Mutating an antibody Fv against a Kazal-like domain from Bacteroidota

The antibody covered a surface made of a largely hydrophobic loop, a short helix and neighbouring strands on its target, a Kazal-like domain-containing protein from Bacteroidota. All structures were modelled, and every effect on binding described here was a computed estimate, untested by experiment.

Target sequence: MKHIIHPLLLLFLINFGCVKNTEVEETCIDERLIDETMACYMIYAPVCGCNNVTYSNDCIANISGVLNYTEGACEETN

Starting Fv: VH: EVQLVESGGGLVQPGGSLRLSCAASGFTLSDYIMSWVRQAPGKGLEWVSLISIYSAFAYYADSVKGRFTISRDNSKNTLYLQMNSLRAEDTAVYYCARLQAKDPPSGFGVWGQGTLVTVSS VL: DIQMTQSPSSLSASVGDRVTITCQASQDIDDYLNWYQQKPGKAPKLLIYDATSLQTGVPSRFSGSGSGTDFTFTISSLQPEDIATYYCQQMYMLPLTFGQGTKVEIK

Predicted complex (target, then binder):
């Protein structure tokens, strides 16, 4: 299955802007990218997802469908 | 044939710089975690650095952090280690090694022959 | 950091002997432990991964056991070509760390 960030969806929304330029709300998880059949390496090297969830490494974040993540565990918020 | 070949070692003065290269053949380097491991003369193995697959995050041993930079050039299928501010204790044979990306084996199953770096006045 | 302690530092044995090397982790590393063989002037060679799994092409006289913090590497019948230094290494978390090595010699 190809990993597709919907250019067709974006194209569709742009095409029909007769009432409004509806901005597509960027989501953190793309369910089409979730791949429960792929095994990942288990080295703990945490990353922080755009959903503010800490993943144990970049492979785990990728197969969880996370679109963006940064190095390091998420910081706690007050 | 799967192979890793290091180059770029040599004699350098303290405070100097070297860039090590590790040319990969028989596999696509970006499909694997790649690492540098070093061995001082007569001593044991020490992990130096590794680069992850998906975001190419770089990780370093504390002894080299801030001085060494791991990188890769996928178009050349080559891994690099830029070593700056070299110290006498960096004297070692430097190996590049391939770690399996997804399924086992989870050890370093492919190694280069090593390249010697000597840091001496 | 996870410290890996090997025992013994060196040993001498006869061809055909059973050889046992132990490796202790300073914390629980599950089964994420590897064993390497290194002959003089050569790169390390992976023998055992994930504590017990034999790498492809490695003779069956080599084996590994253990989990958690205590691990054992065994050569069931020592051969002349097994003269080498053996290292354990944890793959549980960064920084990756090796044991100090065990030099195996033939009497």
């Amino acid at each position: 299955m190809k990993h597709i960030i919907h250019p067709l969806l974006l194209l569709f929304l742009i095409n029909f802007g007769c009432v409004k330029n509806t901005e597509v709300e960027e989501t953190c998880i793309d369910e089409r990218l979730i791949d429960e059949t792929m095994a990942c390496y288990m080295i703990y090297a945490p990353v922080c997802g755009c959903n503010n969830v800490t993943y144990s490494n970049d492979c785990i974040a990728n197969i969880s469908g996370v679109l963006n993540y940064t190095e390091g565990a998420c910081e706690e918020t007050n | 044939e799967v192979q890793l070949v290091e180059s770029g070692g040599g004699l350098v003065q303290p405070g100097g710089s070297l860039r090590l290269s590790c040319a990969a053949s028989g596999f696509t380097l970006s499909d694997y975690i790649m690492s540098w491991v070093r061995q001082a003369p007569g001593k044991g193995l020490e992990w130096v650095s590794l680069i992850s697959i998906y975001s190419a995050f770089a990780y370093y041993a504390d002894s080299v952090k801030g001085r060494f930079t791991i990188s890769r050039d996928n178009s050349k299928n080559t891994l690099y280690l830029q070593m700056n501010s070299l110290r006498a204790e960096d004297t070692a044979v430097y190996y590049c090694a391939r770690l399996q990306a997804k399924d086992p084996p989870s050890g370093f199953g492919v190694w280069g022959q090593g390249t010697l770096v000597t840091v001496s006045s | 950091d996870i410290q890996m302690t090997q025992s013994p530092s060196s040993l001498s044995a006869s061809v055909g002997d059973r050889v046992t090397i132990t490796c202790q982790a300073s914390q629980d590393i599950d089964d994420y432990l590897n064993w390497y063989q290194q002959k003089p002037g050569k790169a390390p060679k992976l023998l055992i991964y994930d504590a017990t799994s034999l790498q492809t092409g490695v003779p069956s006289r080599f084996s590994g056991s253990g989990s958690g913090t205590d691990f054992t590497f065994t050569i069931s019948s020592l051969q002349p070509e097994d003269i080498a230094t053996y290292y354990c290494q944890q793959m549980y978390m960064l920084p990756l760390t090796f044991g100090q090595g065990t030099k195996v010699e033939i009497k």

Residues were numbered sequentially along each chain, without an antibody numbering scheme. In the starting model, light-chain CDR-L1 and CDR-L3 lay along target Met42 to Ala45, while heavy-chain Ile33 met target Tyr41. Heavy-chain CDR-H2 covered the target's helix at Asp58 and Asn62 and its strands at Val47 and Tyr69 to Glu71. Each mutant was built from the baseline, the best design up to that point, and compared with it.

1. Heavy-chain p.Tyr54Lys + p.Phe57Tyr changed two CDR-H2 aromatics. Tyr54 had rested on target Asp58, Cys59 and Asn62, with a backbone hydrogen bond to Asp58, and Phe57 had covered target Val47, Asp58 and Tyr69 to Glu71. The mutant scored below the baseline. It could not be placed reliably on the target, so neither the new charge nor the added hydroxyl could be singled out.

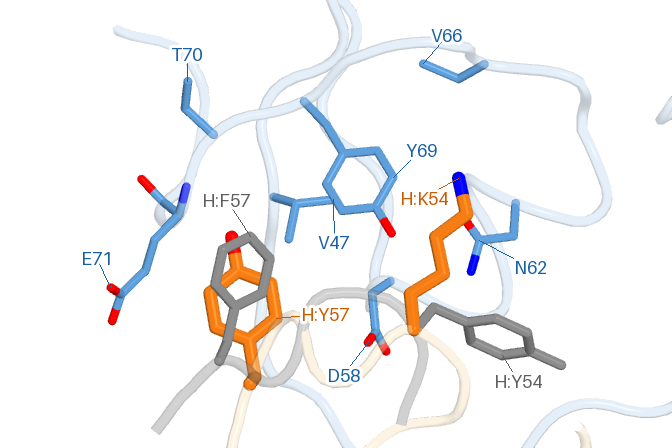
Heavy-chain p.Tyr54Lys + p.Phe57Tyr near target Val47, Asp58, Asn62 and Tyr69, with old side chains gray, new ones orange and target residues blue. Only one of the repeated predictions is pictured each time, with dashes for its possible hydrogen bonds; only those that persist from model to model count as bonds in the text.

2. Heavy-chain p.Lys102Glu + light-chain p.Leu94Ala altered a lysine that grazed target Ala39 and Cys40 and a leucine that lay against target Ile43 and Ala45. The score was essentially unchanged, and the baseline stayed. Glu102 made no lasting contact, Ala94 formed a backbone hydrogen bond with target Tyr44, and the pose shifted. Heavy-chain Pro104 reached target Met42 while CDR-H2 lost hydrogen bonds to target Asp58 and Tyr69, so gains and losses may have cancelled.

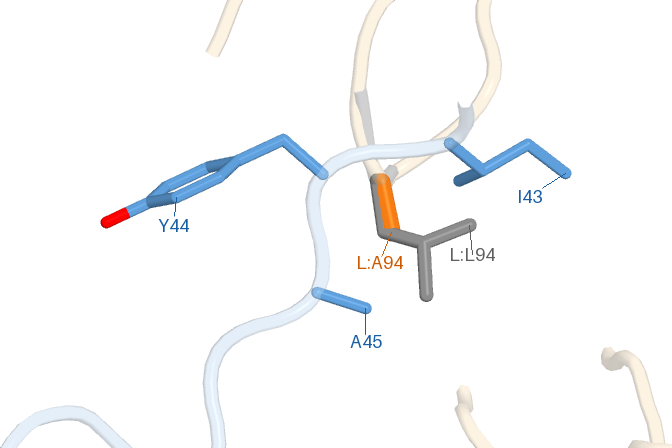
Light-chain p.Leu94Ala beside target Ile43, Tyr44 and Ala45, with the old binder laid onto the new pose.

3. In heavy-chain p.Ile53Arg + p.Tyr59Ile, the original isoleucine had only brushed target Tyr41 and Asp58, while the tyrosine had leaned on target Ala45 and Glu71. The result was a predicted loss, with no dependable pose. Crowding by arginine or removal of the aromatic ring could have been responsible.

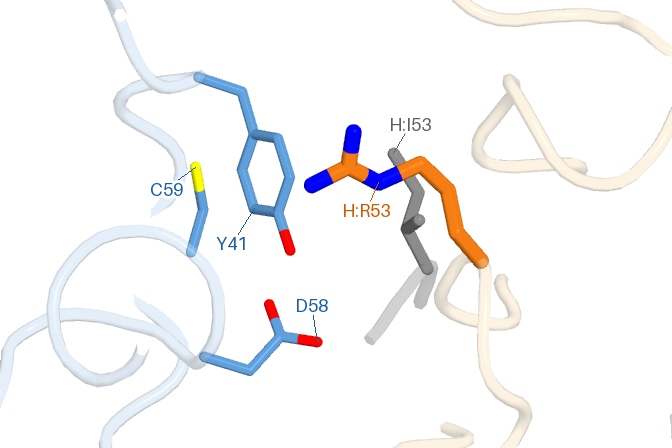
Heavy-chain p.Ile53Arg near target Tyr41, Asp58 and Cys59, with the mutant laid onto the earlier pose.

4. Heavy-chain p.Ile53Val + p.Ser55Asn came with light-chain p.Tyr92Asp. Ile53 had skimmed target Tyr41 and Asp58, Ser55 had touched and hydrogen-bonded to target Tyr69, and Tyr92 had paired backbone to backbone with target Tyr44. Superior by the score, this mutant became the baseline. Val53 settled against Tyr41 and bonded through the backbone to Asp58, Asn55 lay on Tyr69, and Asp92 kept the Tyr44 pairing, which needs no particular side chain. CDR-H2 may have seated more closely, although no mutation was isolated.

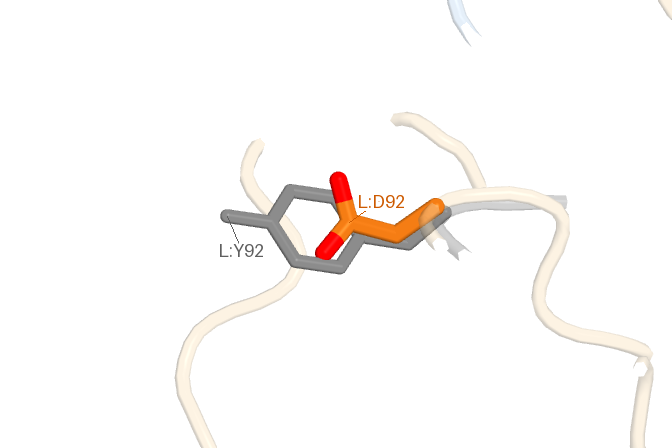
Light-chain p.Tyr92Asp, with no target residue close enough to be drawn.

5. Heavy-chain p.Phe57Ile + p.Leu99Tyr replaced the ring spanning target Val47, Asp58 and Tyr69 to Glu71, and a CDR-H3 leucine resting on target Tyr41. The pair scored below the baseline. Tyr99 reached both Tyr41 and Ile43 of the target, but Ile57 retained only Tyr69 and Glu71. A branched side chain probably could not cover this broad patch as a flat ring had.

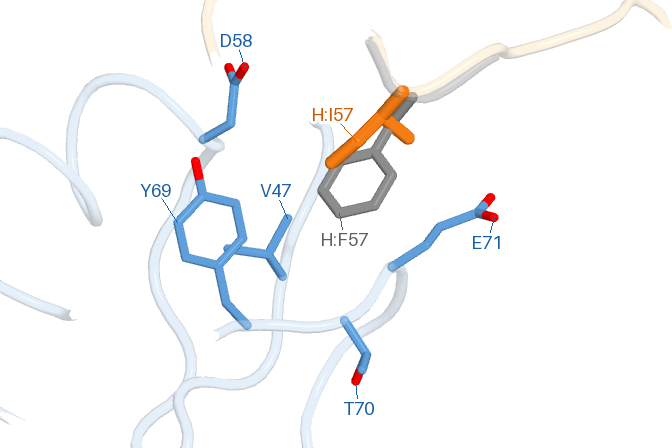
Heavy-chain p.Phe57Ile against target Val47, Asp58, Tyr69, Thr70 and Glu71.

6. Heavy-chain p.Leu50Phe + light-chain p.Asp30Arg changed residues that had been in faint contact with target Ile43 and Met1, respectively. A predicted gain followed, and both mutations were carried forward. Phe50 lightly touched target Tyr41 and Ile43, Arg30 hydrogen-bonded to the backbone of target Met42, and heavy-chain Ser52 gained a hydrogen bond to Tyr41. Arginine's long side chain can donate to a backbone carbonyl where aspartate cannot, which plausibly contributed.

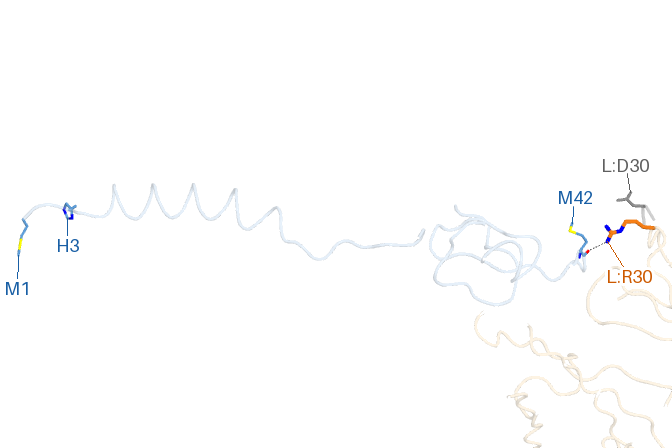
Light-chain p.Asp30Arg with target Met1, His3 and Met42.

7. Heavy-chain p.Asn55Phe was combined with light-chain p.Asp92Ser. In the current baseline, Asn55 hydrogen-bonded to target Asn62 and Tyr69, and Asp92 to the backbone of target Tyr44. The predicted loss was large. Ser92 preserved the backbone pairing, whereas Phe55 lay on target Asn68 and Tyr69 without hydrogen bonds. Neighbouring contacts were rearranged, and heavy-chain Phe57 left target Asp58, suggesting that the bulky ring disturbed CDR-H2.

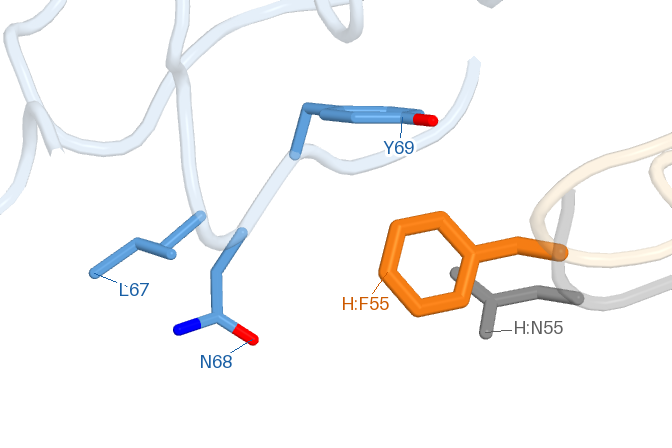
Heavy-chain p.Asn55Phe near target Leu67, Asn68 and Tyr69, with the old binder laid onto the new pose.

8. Heavy-chain p.Ile33Arg + light-chain p.Leu94Asp put charges at two hydrophobic positions. Ile33 had touched target Tyr41, while Leu94 had covered target Ile43 and Ala45 and paired with the Tyr44 backbone. This mutant scored far below the baseline. Arg33 still met Tyr41, Asp94 lost only Ile43, and heavy-chain Ser52 no longer bonded to Tyr41. Since alanine had been tolerated at light-chain position 94, burying charge against the hydrophobic loop seemed a likelier cause than lost packing alone.

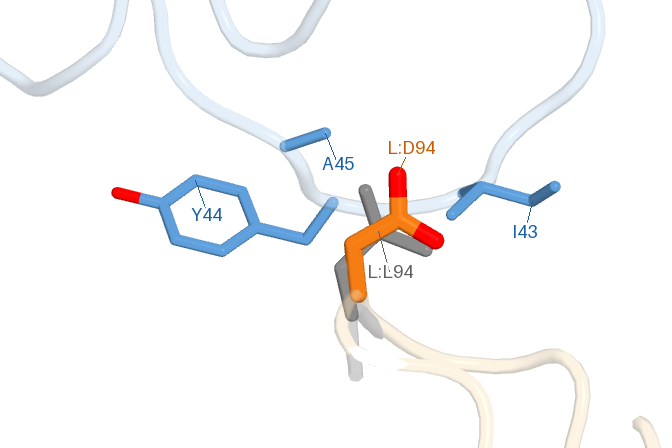
Light-chain p.Leu94Asp beside target Ile43, Tyr44 and Ala45.

9. Heavy-chain p.Leu99Ala + p.Asp103Ser shortened two CDR-H3 residues, of which Leu99 had grazed target Ile43 and Asp103 had rested on target Met42. The mutant was inferior by the score. Ala99 made no steady contact, Ser103 hydrogen-bonded to the backbone of target Ala39, and the bond from heavy-chain Ser52 to target Tyr41 disappeared. Heavy-chain Phe50 closed on Ile43, but the new contacts apparently did not make up for those lost.

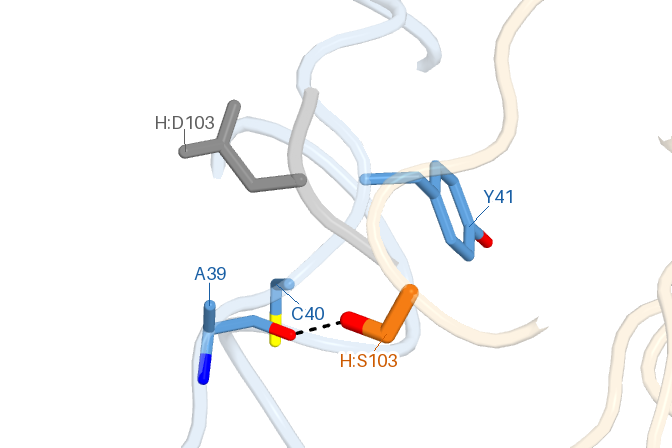
Heavy-chain p.Asp103Ser near target Ala39, Cys40 and Tyr41, with the old binder laid onto the new pose.

10. Heavy-chain p.Asn55Val + p.Lys102Gly removed the amide bonded to target Asn62 and Tyr69 and the lysine that brushed target Ala39 to Tyr41. It scored about level with the baseline, which was retained. Val55 only skimmed its former partners, and Gly102 had no lasting contact. Hydrogen bonds from heavy-chain Ser52 to target Tyr41 and light-chain Arg30 to target Met42 also vanished. The contacts did not explain the tie, which cautioned against treating any of these bonds as essential.

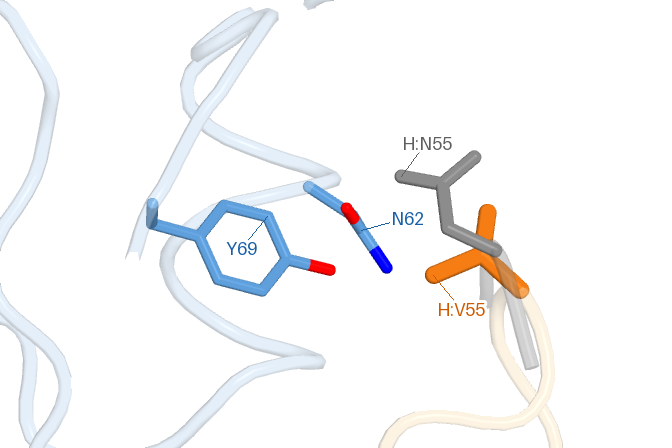
Heavy-chain p.Asn55Val beside target Asn62 and Tyr69.

11. Heavy-chain p.Asn55Leu + p.Tyr59Leu again replaced the partner of target Asn62 and Tyr69, along with a tyrosine that now touched target Ala45, Val47, Asp58 and Glu71. That tyrosine also hydrogen-bonded to the Ala45 backbone and to both backbone and side chain of Asp58. By the score, the mutant was far inferior. Leu55 lay on Tyr69, and Leu59 kept only Glu71. Leucine has neither tyrosine's reach nor its hydroxyl, so position 59 probably accounted for much of the loss, though extra bulk at 55 may have added to it.

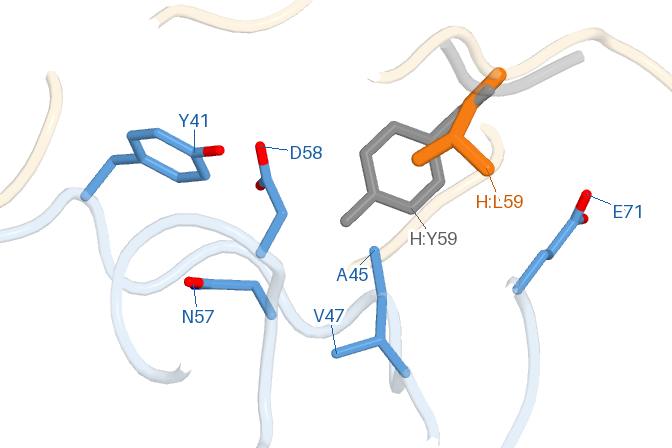
Heavy-chain p.Tyr59Leu among target Ala45, Val47, Asp58 and Glu71.

12. Heavy-chain p.Ser52Val + light-chain p.Tyr32Trp changed a serine hydrogen-bonded to target Tyr41 and Asp58 and a ring lying on target Met42. The outcome was a predicted loss. Trp32 stayed on Met42 and heavy-chain Pro105 reached Tyr41, but Val52 merely pressed against Asp58, and heavy-chain Asn55 lost its bond to target Asn62. Setting a nonpolar group against a carboxylate, in place of a hydroxyl, was the likely cost.

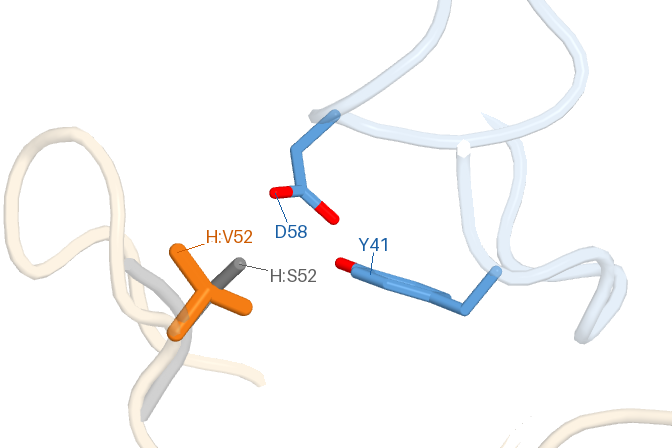
Heavy-chain p.Ser52Val beside target Tyr41 and Asp58.

13. Heavy-chain p.Phe50Arg + p.Tyr59His came with light-chain p.Arg30Phe. Phe50 had lightly touched target Tyr41 and Ile43, Tyr59 had bridged target Ala45 and Asp58 while meeting Val47 and Glu71, and Arg30 had bonded to the target Met42 backbone. The mutant scored far below the baseline and yielded no trustworthy pose. Charge beside the hydrophobic loop and the loss of hydrogen-bond donors were plausible but inseparable causes.

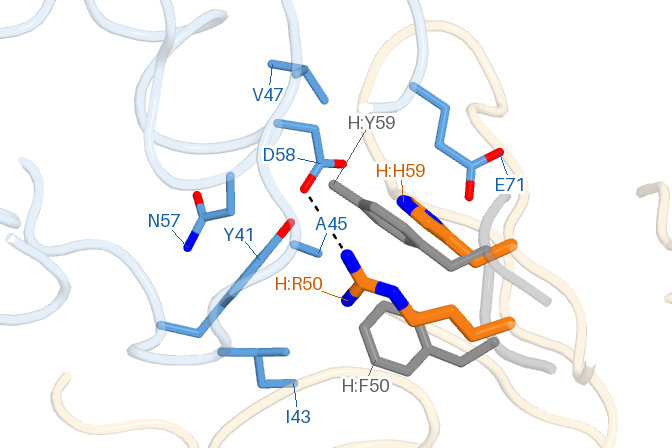
Heavy-chain p.Phe50Arg + p.Tyr59His near target Tyr41, Ile43, Ala45 and Asp58.

14. Heavy-chain p.Ser52Phe + p.Asn55Asp + p.Phe57Gly all lay in CDR-H2. Ser52 had bonded to target Tyr41 and Asp58, Asn55 had bonded to target Asn62 and Tyr69, and Phe57 had covered target Val47, Asp58 and the Tyr69 strand. A large predicted loss resulted, and the binder's placement was uncertain. Crowding Asp58, adding negative charge nearby and removing the ring could each have contributed.

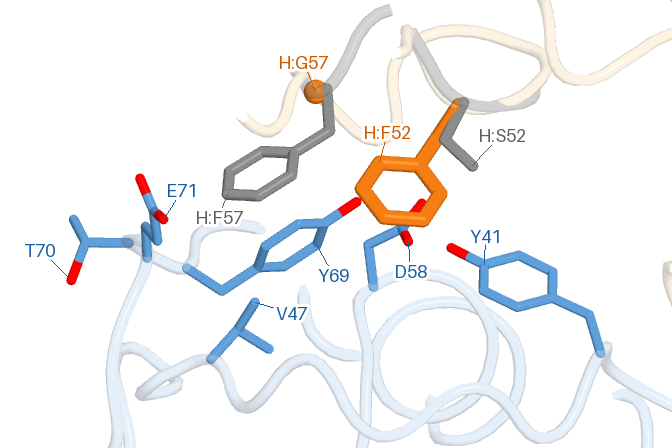
Heavy-chain p.Ser52Phe + p.Phe57Gly near target Tyr41, Val47, Asp58 and Tyr69, with the mutant laid onto the earlier pose.

15. Heavy-chain p.Asn55Ser + p.Ala58Thr exchanged the amide bonded to target Asn62 and Tyr69 for the starting serine and enlarged an alanine with no steady target contact. This combination was inferior by the score. Ser55 held Tyr69 but not Asn62, and Thr58 grazed target Glu71. Heavy-chain Ser52, Phe57 and Tyr59 lost contacts to target Tyr41, Asp58 and the Ala45 backbone, respectively. Because valine had been tolerated at 55, this wider loosening seemed a better explanation than the missing Asn62 bond.

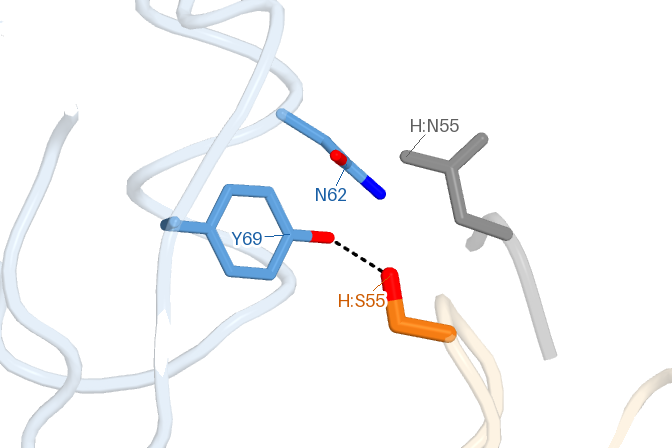
Heavy-chain p.Asn55Ser beside target Asn62 and Tyr69.

16. Heavy-chain p.Tyr54Leu + p.Ala58Thr paired the same alanine mutation with replacement of a ring then resting on target Met38, Cys59 and Asn62. The mutant scored above the baseline and replaced it. Leu54 kept Met38 and Asn62, Thr58 again only brushed target Glu71, and heavy-chain Ser52 lost its bond to target Tyr41. Leucine may have fitted better beside the methionine, but the contacts offered no clear reason for the gain.

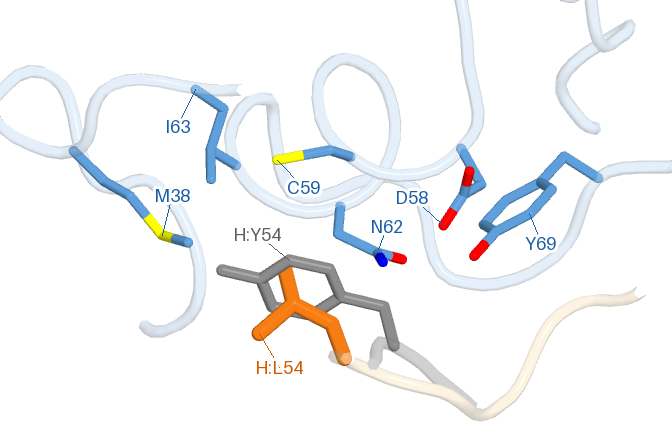
Heavy-chain p.Tyr54Leu among target Met38, Cys59, Asn62 and Ile63.

17. Heavy-chain p.Ile33Val + p.Lys102Glu trimmed an isoleucine resting on target Tyr41 and reversed the charge of a lysine that just reached the same residue. The pair gave a predicted gain and was kept. Val33 stayed on Tyr41, Glu102 made no steady contact, and heavy-chain Pro105 came to lie on target Cys40 and Tyr41, although heavy-chain Tyr59 left target Glu71. The benefit may have been indirect, with CDR-H3 settling nearer the target's loop.

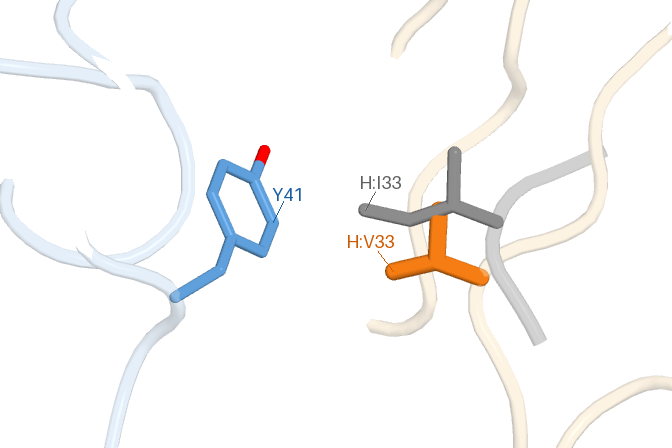
Heavy-chain p.Ile33Val against target Tyr41.

18. Heavy-chain p.Tyr59Lys + p.Asp103Leu came with light-chain p.Leu96Tyr. Tyr59 had touched and hydrogen-bonded to target Ala45 and Asp58, Asp103 had met target Ala39, and Leu96 had lain on target Ile43. The mutant was far inferior by the score, and no convincing pose emerged. Lysine's potential attraction to Asp58 did not rescue it, perhaps because a flexible chain could not reproduce tyrosine's geometry or because Tyr96 crowded Ile43.

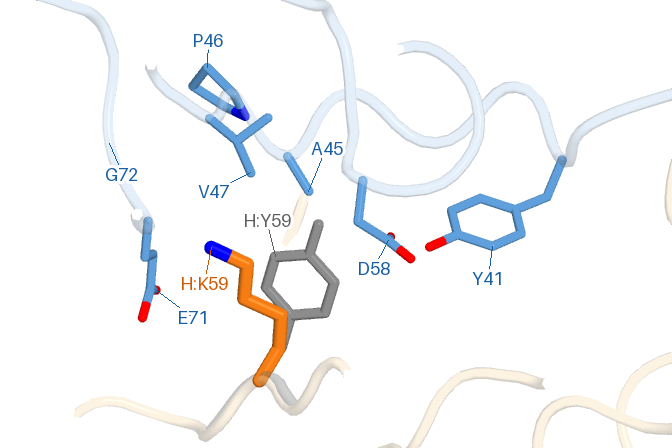
Heavy-chain p.Tyr59Lys near target Ala45, Val47, Asp58 and Glu71, with the mutant laid onto the earlier pose.

The best design was mutant 17, which scored far above the starting Fv and had a confidently modelled interface. It carried heavy-chain p.Ile33Val + p.Leu50Phe + p.Ile53Val + p.Tyr54Leu + p.Ser55Asn + p.Ala58Thr + p.Lys102Glu and light-chain p.Asp30Arg + p.Tyr92Asp.

Final Fv: VH: EVQLVESGGGLVQPGGSLRLSCAASGFTLSDYVMSWVRQAPGKGLEWVSFISVLNAFTYYADSVKGRFTISRDNSKNTLYLQMNSLRAEDTAVYYCARLQAEDPPSGFGVWGQGTLVTVSS VL: DIQMTQSPSSLSASVGDRVTITCQASQDIRDYLNWYQQKPGKAPKLLIYDATSLQTGVPSRFSGSGSGTDFTFTISSLQPEDIATYYCQQMDMLPLTFGQGTKVEIK

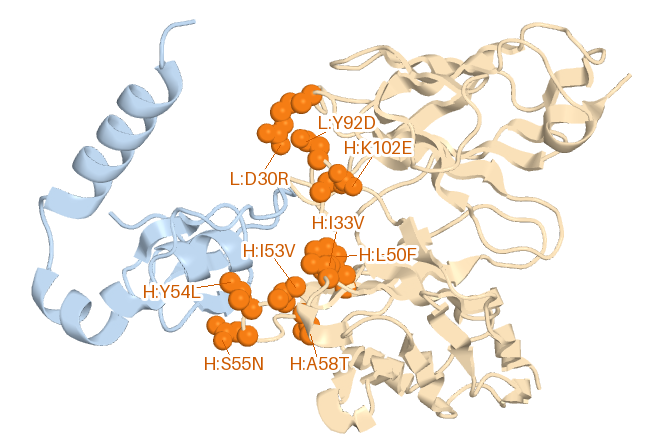
The whole final complex, with the target pale blue, the binder pale orange and side chains that differ from the start shown as orange spheres.

Along the target's loop from Ala39 to Ala45, the predictions favored nonpolar packing supported by hydrogen bonds to the backbone. Heavy-chain Val33, Phe50 and Pro105 met target Tyr41, while heavy-chain Pro104 and light-chain Tyr32 met Met42. Light-chain Met91, Leu94 and Leu96 surrounded target Ile43. Light-chain Arg30 bonded to the Met42 backbone, and the main chain of light-chain positions 92 and 94 paired with Tyr44.

Around target Asp58, the predictions favored hydroxyl donors, namely a small serine at heavy-chain 52 and a long, rigid tyrosine at heavy-chain 59 that also reached the Ala45 backbone. They favored phenylalanine at heavy-chain 57 across target Val47 and Tyr69, leucine at 54 beside target Met38, and a compact residue at 55, where asparagine bonded to target Asn62. Heavy-chain framework Lys65 formed a salt bridge with target Glu71, though its value was never tested.

Since mutations always came in groups, these preferences remained inferences. The predictions argued against replacing heavy-chain Ser52, Phe57 or Tyr59, as every mutant that did so scored below its baseline. They also disfavored bulk at heavy-chain 55, and charge at heavy-chain 33 or 50 or light-chain 94, where it would face the target's hydrophobic loop.